# Fitting a nanobody to the loops of a histidine kinase

The site on this histidine kinase from Gammaproteobacteria poses a problem of mixed chemistry. It is built mostly from loops, with aromatic and aliphatic side chains lying among amides, hydroxyls and charges, so a binder has to cover nonpolar surface without stranding the polar groups beside it. All structures and binding changes here are computed from predicted interfaces, not measured.

Target sequence: MKKYLKILLPICLAAATPATMAAEKSFSLSGNVALTSDYIFRGVSQSNEKMAIQGGFDYEHKKGFYGGIWSSNVSSALYNGSGIETDLYFGFKGKFSSNFEYDVGFIEYSYPGSSPSTDYDEVYFGVSYKSFSAKYYAGVDAGNDELGDYFEVGYDLGLPKGFSVGFHVGDWDAVTATGDYTDYKISLARKFGGFDFELSYTDTDIKNDKLAEDRFVLTISKSL

Starting nanobody: QVQLVESGGGLVQAGASLRLSCAASGSIKIKVFSQAGWYRQAPGKQRELVAAIENGRGIINYADSVKGRFTISRDRAKNMVYLQMNSLKPEDTAVYYCNFIQVDGDDEEVSWGQGTQVTVSS

Predicted starting complex, target first:
């Protein structure tokens, strides 16, 4: 969810008056950039097993409002001629208690230039408790009779010297040709030299699809 | 090499319903990035999209002329794709074809059925 909780940087601020942005530190603005060996979404390569450059901008208000934009290159062969995914998201996050947090929001996955369009919307609700997290996504599209659901759980453990270990499993009741499937991920990450490094191993229970096979993925990223 | 077989066509009066079925012979391996769809071709016209289940995220697209009347669906266990056609009009008269598109690496694989005739009389 880090990429979905990031705050939109200059686009929203360019639309707002300078006085609103400068009034007080009631909000934060941030950016991110990443280079990954393979863009994996819910266990499946989106870049046809090729490298992707990714990044976005995030706005987060002290009261819990957030909004952002994120992009990655994708395979145009997979996305009806679009070589880019651009996600727009916004929501609320807060706490039930000091260790128990929630996140409610909306995300649009867009693929500018795709024809026919492959754009897709979801609403989501997530909770986290210490190292554990769970998040539910429901596809929304007026006039579409088949909407997909995605449910994921995760466990993230911080370790000394900037290391961390992550575990993830997700289950998608998807409106795709393959149908429902489960995805898995184990990751080892380290913050070093001002960069974030992640080595992950991903897999799914989809059979006979190269893009859903198990693999190692290396990602280098930086918060700005 | 893989065959798609359409069925369920016929002659009906305006306002009636039909359900088309598309069966894949059992050797098709459906991939995440695939499209299943229905196209139609009326005499003297180009083949046009009727409905498709799109790649990746499973978005369903309909031609404007059939929105609200036609519904595409699938049965994943049986490897079947359906087109429910309600409130049929004479202009829906055409040969209906199912197709299957999938991407394998940089190559696009397209399979077509032989078609099923739908005729709607006024």

Numbering is sequential along each chain, with no antibody scheme. Each mutant is built on the best design so far, the reference, and compared with it.

## Contacts across the binder's loops

Under F33L, interaction with the target is predicted to be strongly disfavoured. The binder's Phe33, in CDR1, rests against target Leu78, Tyr79 and Leu211. Leucine keeps the hydrophobicity but gives up the broad, flat ring, which may be what this patch needs. The mutant cannot be placed reliably, so there are no new contacts to interpret, and Phe33 stays.

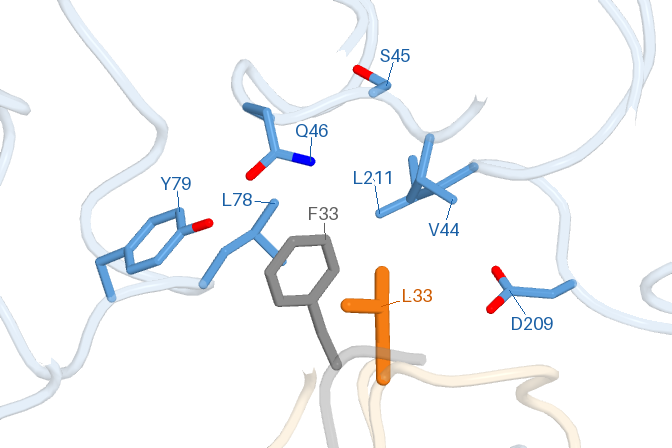
F33L laid onto the earlier pose, with the old side chain gray, the new one orange and target residues, including Leu78, Tyr79 and Leu211, blue. Throughout, dashed lines are the polar contacts of just the one model drawn; the description keeps to bonds found in a majority of the models.

The I60T mutant looks like an improvement in predicted binding. In CDR2, Ile60 sets a hydrocarbon against target Asn144, whereas threonine hydrogen-bonds to it, probably a better match for a polar neighbour. Binder Arg76 also gains a hydrogen bond to the backbone of target Asp180, while binder Arg57 loses contact with target Trp172. I60T is carried forward.

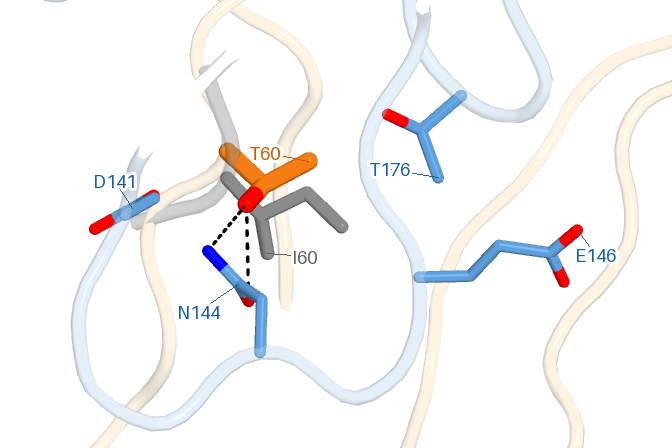
I60T beside target Asp141, Asn144, Glu146 and Thr176.

Judged against the reference, the D104S mutant's modelled hold is neither firmer nor looser. Neither aspartate nor serine makes a persistent target contact from this CDR3 position, which would explain why removing the charge matters little. The reference keeps Asp104.

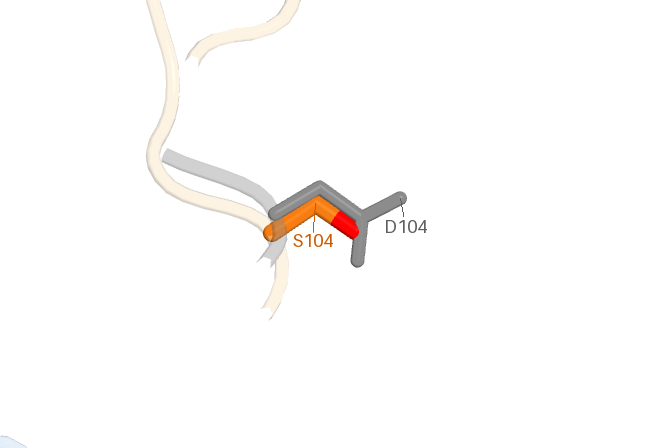
D104S, with no target residue near enough to be drawn.

## CDR2 and the target's aromatic residues

G56W is scored against the reference, and its predicted binding is better. Binder Gly56 has no lasting contact, but tryptophan lies against target Phe41, Val44, Gln46, Trp172 and Tyr181, hydrogen-bonding to Tyr181 and, through its backbone, to Trp172. The indole seems to fill unused space among these rings. The pose also shifts, and binder Lys31 gains a hydrogen bond to the backbone of target Asn208. This mutant becomes the reference.

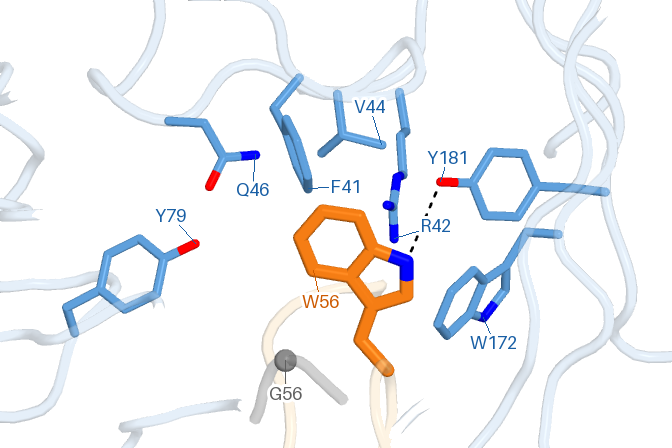
G56W, with the old binder laid onto the new pose, among target Phe41, Val44, Gln46, Trp172 and Tyr181.

With R57Q, engagement with the target is expected to fade. Binder Arg57 lies along target Tyr120 and Trp172 and hydrogen-bonds to the backbone of Thr118. The shorter, neutral glutamine still meets the rings but misses that bond, a plausible source of the loss. Arg57 stays.

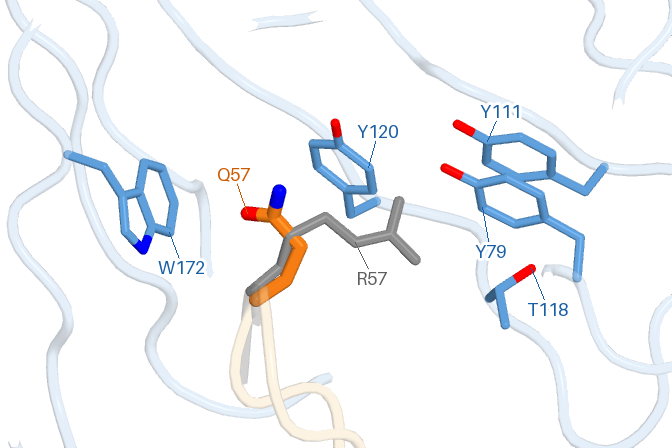
R57Q near target Thr118, Tyr120 and Trp172.

Under R57G, the computed interaction is heavily disfavoured. Glycine gives up the contacts with target Thr118 and Tyr120 and only grazes Glu146, Leu147, Gly148 and Trp172. Binder Trp56 also loses its backbone bond to target Trp172. The larger penalty than with glutamine suggests that side-chain packing matters here in its own right, and the mutation is dropped.

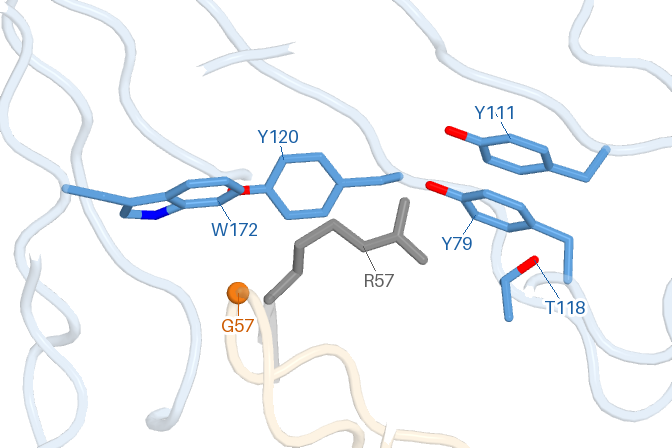
R57G with target Tyr111, Thr118, Tyr120 and Trp172.

## The CDR1 and CDR2 faces

Honestly, V32D looks like a large step backward in the prediction. In CDR1, Val32 touches target Val44 and makes a backbone hydrogen bond to target Asp209. Aspartate would put a negative charge beside both a hydrocarbon and another carboxylate. That is a likely cause, though the mutant gives no dependable pose to check it against. Val32 is retained.

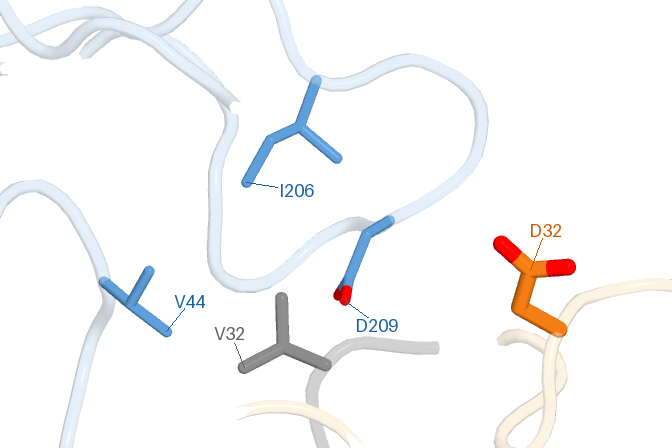
V32D laid onto the earlier pose, beside target Val44, Ile206 and Asp209.

Set against the reference, the R57E mutant's predicted hold is looser. Glutamate keeps arginine's contact with target Tyr120 but not those with Thr118 and Trp172, and binder Trp56 again loses its backbone bond. Reversing the charge costs less than removing the side chain, so charge is probably only part of the story. The reference is unchanged.

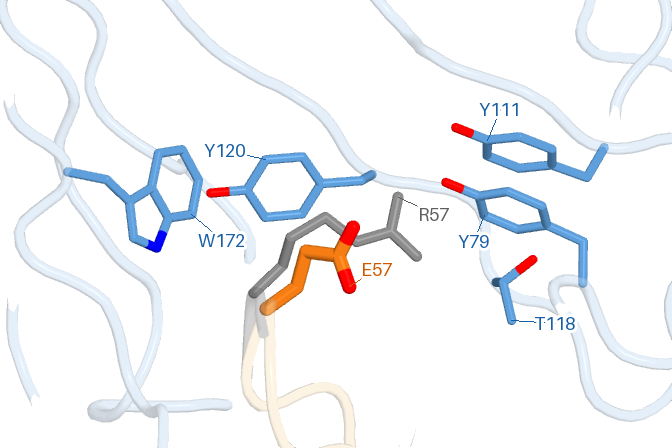
R57E alongside target Thr118, Tyr120 and Trp172.

The double mutant F33Y with G58K is compared with the reference, and its computed binding is worse. Binder Tyr33 keeps the phenylalanine's contacts, adds target Val44, and hydrogen-bonds to target Gln46 and the Ser45 backbone. Binder Lys58 trades glycine's backbone bond to target Asn144 for contact with Glu146 and a bond to Thr176. Meanwhile, binder Trp56 and Arg57 both lose their packing against target Trp172, which may outweigh the new polar contacts. Neither mutation can be blamed alone, and neither is kept.

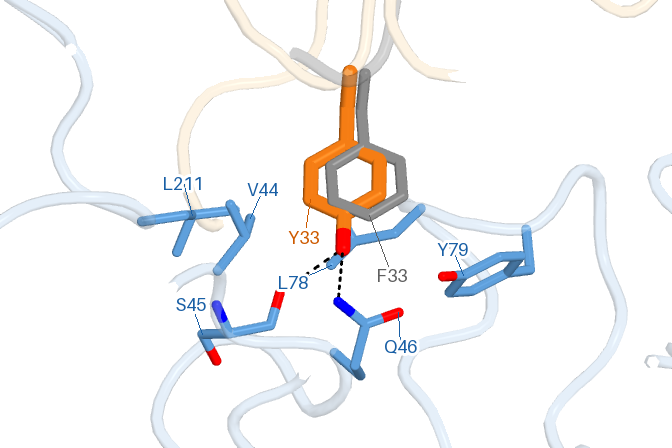
F33Y among target Val44, Ser45, Gln46, Leu78, Tyr79 and Leu211.

With W56V, modelled engagement fades sharply. Where tryptophan spans target Phe41, Val44, Gln46, Trp172 and Tyr181, valine reaches only Tyr79. The pose moves, and binder Lys29 and Lys31 lose contacts with target Asn208. A small hydrophobic group apparently cannot stand in for the indole, so Trp56 remains.

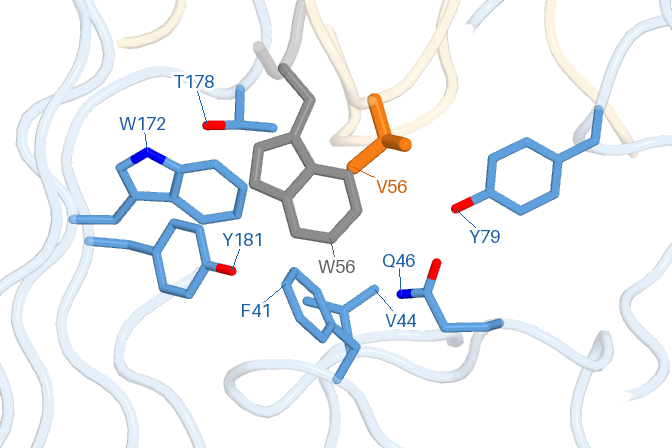
W56V with target Phe41, Val44, Tyr79, Trp172 and Tyr181.

Under F33L, now made on the current reference, interaction is again predicted to be strongly disfavoured. Leucine keeps target Leu78 and Leu211 and picks up Val44, but loses Tyr79. Farther off, binder Thr60 and Asp106 lose hydrogen bonds to target Asn144 and Asn48, respectively. Ring-to-ring contact with target Tyr79 may help seat the whole binder, and Phe33 is kept.

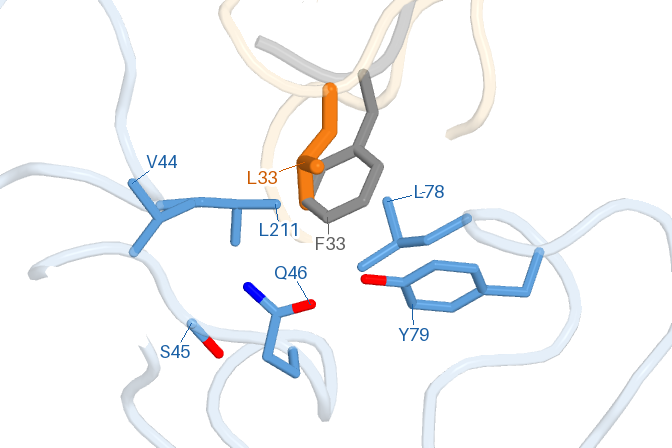
F33L beside target Val44, Leu78, Tyr79 and Leu211.

## Around target Tyr79 and the Pro116 loop

The E54F mutant looks like a step forward in predicted binding. Glu54, in CDR2, has no stable partner in the reference, while phenylalanine settles against target Tyr79 and Thr118. Binder Trp56 now also touches and hydrogen-bonds to target Tyr79, giving up its contact with Gln46 and its backbone bond to Trp172. Exchanging an idle charge for a ring plausibly tightens the aromatic cluster. E54F joins the reference.

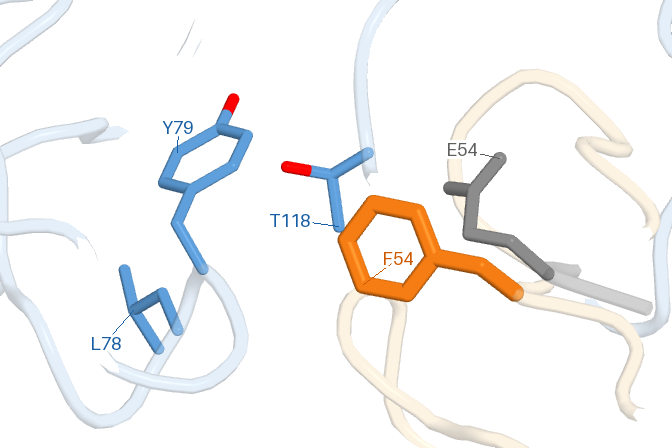
E54F next to target Leu78, Tyr79 and Thr118.

Judged against this reference, the Q35I mutant's computed hold is looser. Gln35, in CDR1, hydrogen-bonds to target Asn80; isoleucine cannot, and leans on target Pro116 instead. The nonpolar contact seems not to repay the lost bond, and Gln35 stays.

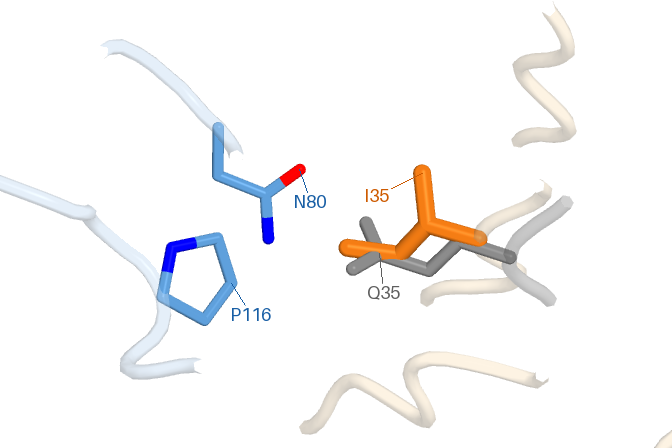
Q35I with target Asn80 and Pro116.

## Around target Phe41 and Trp172

W56H is scored against the reference, and its predicted binding is far worse. Histidine still meets target Phe41, Val44, Trp172 and Tyr181, and hydrogen-bonds to Gln46 and Tyr181, but it loses tryptophan's packing and bond with Tyr79. The pose shifts, taking binder Leu49 and Asn61 off target Pro116. Together with the valine result, this suggests that the site needs the indole's full size. Trp56 is retained.

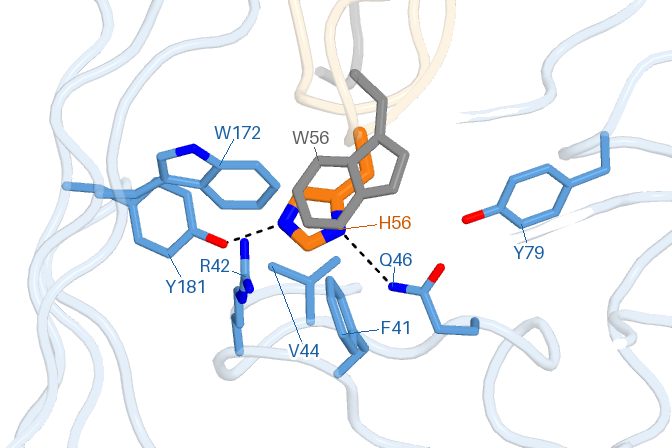
W56H among target Phe41, Val44, Gln46, Tyr79, Trp172 and Tyr181.

With A36F and R57W together, engagement is expected to intensify. In the current reference, binder Arg57 lies against target Phe41, Tyr109, Tyr120 and Trp172 and hydrogen-bonds to Tyr111. Tryptophan packs against all of these and bonds to the backbone of target Thr118, so it appears well suited to this ring-lined pocket. Binder position 36, in CDR1, makes no sustained target contact as either residue. The contacts point to Trp57, but an indirect effect of Phe36 cannot be excluded, so the gain belongs to the pair. Both are kept.

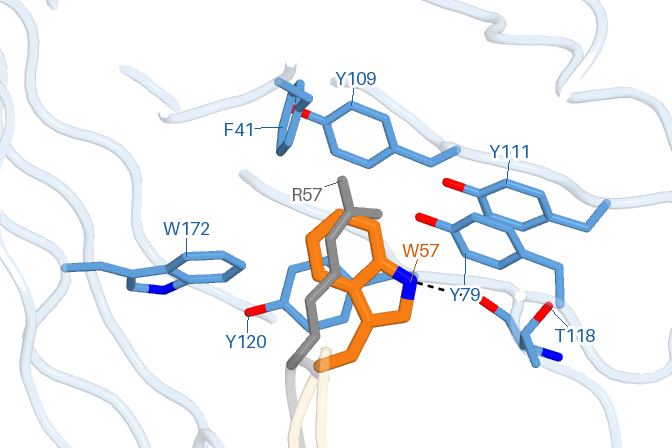
R57W among target Phe41, Tyr109, Tyr111, Thr118, Tyr120 and Trp172.

## The whole interface

The best design carries A36F, E54F, G56W, R57W and I60T. It is predicted to bind far better than the start, with a confidently modelled interface.

Final sequence: QVQLVESGGGLVQAGASLRLSCAASGSIKIKVFSQFGWYRQAPGKQRELVAAIFNWWGITNYADSVKGRFTISRDRAKNMVYLQMNSLKPEDTAVYYCNFIQVDGDDEEVSWGQGTQVTVSS

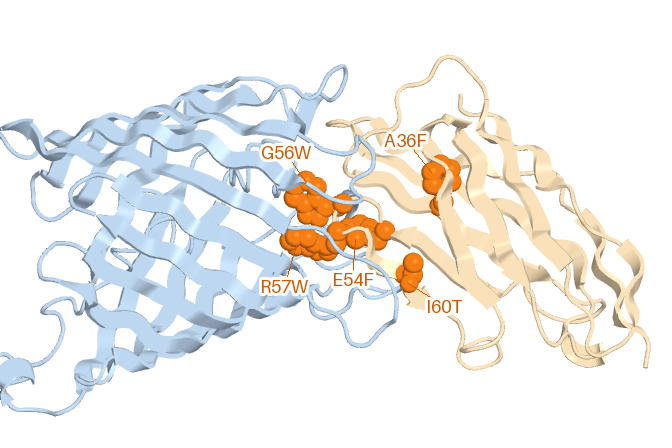
The final complex, with the target pale blue, the binder pale orange and the side chains that differ from the start as orange spheres.

The predictions favour a binder that meets this target's aromatic residues with large rings of its own. In CDR2, that means Trp56 against target Phe41, Tyr79 and Trp172, and Phe54 against target Tyr79. Binder position 57 does best with a large side chain that can both pack and donate a hydrogen bond: arginine, or tryptophan, tested only alongside Phe36. CDR1 contributes Phe33 on target Leu78 and Tyr79, an uncharged Val32 beside target Asp209, and Gln35 as a polar partner for target Asn80.

The evidence at the edges is softer. Binder Thr60 is favoured over isoleucine, although its hydrogen bond does not persist in the final model. Binder Asp104, indifferent to serine when tested, ends up touching target Lys210.

The predictions argue against smaller residues at binder position 56, leucine at 33, aspartate at 32, isoleucine at 35, and glycine, glutamine or glutamate at 57. They also suggest that extra hydrogen bonds are a poor bargain when aromatic packing is lost along the way.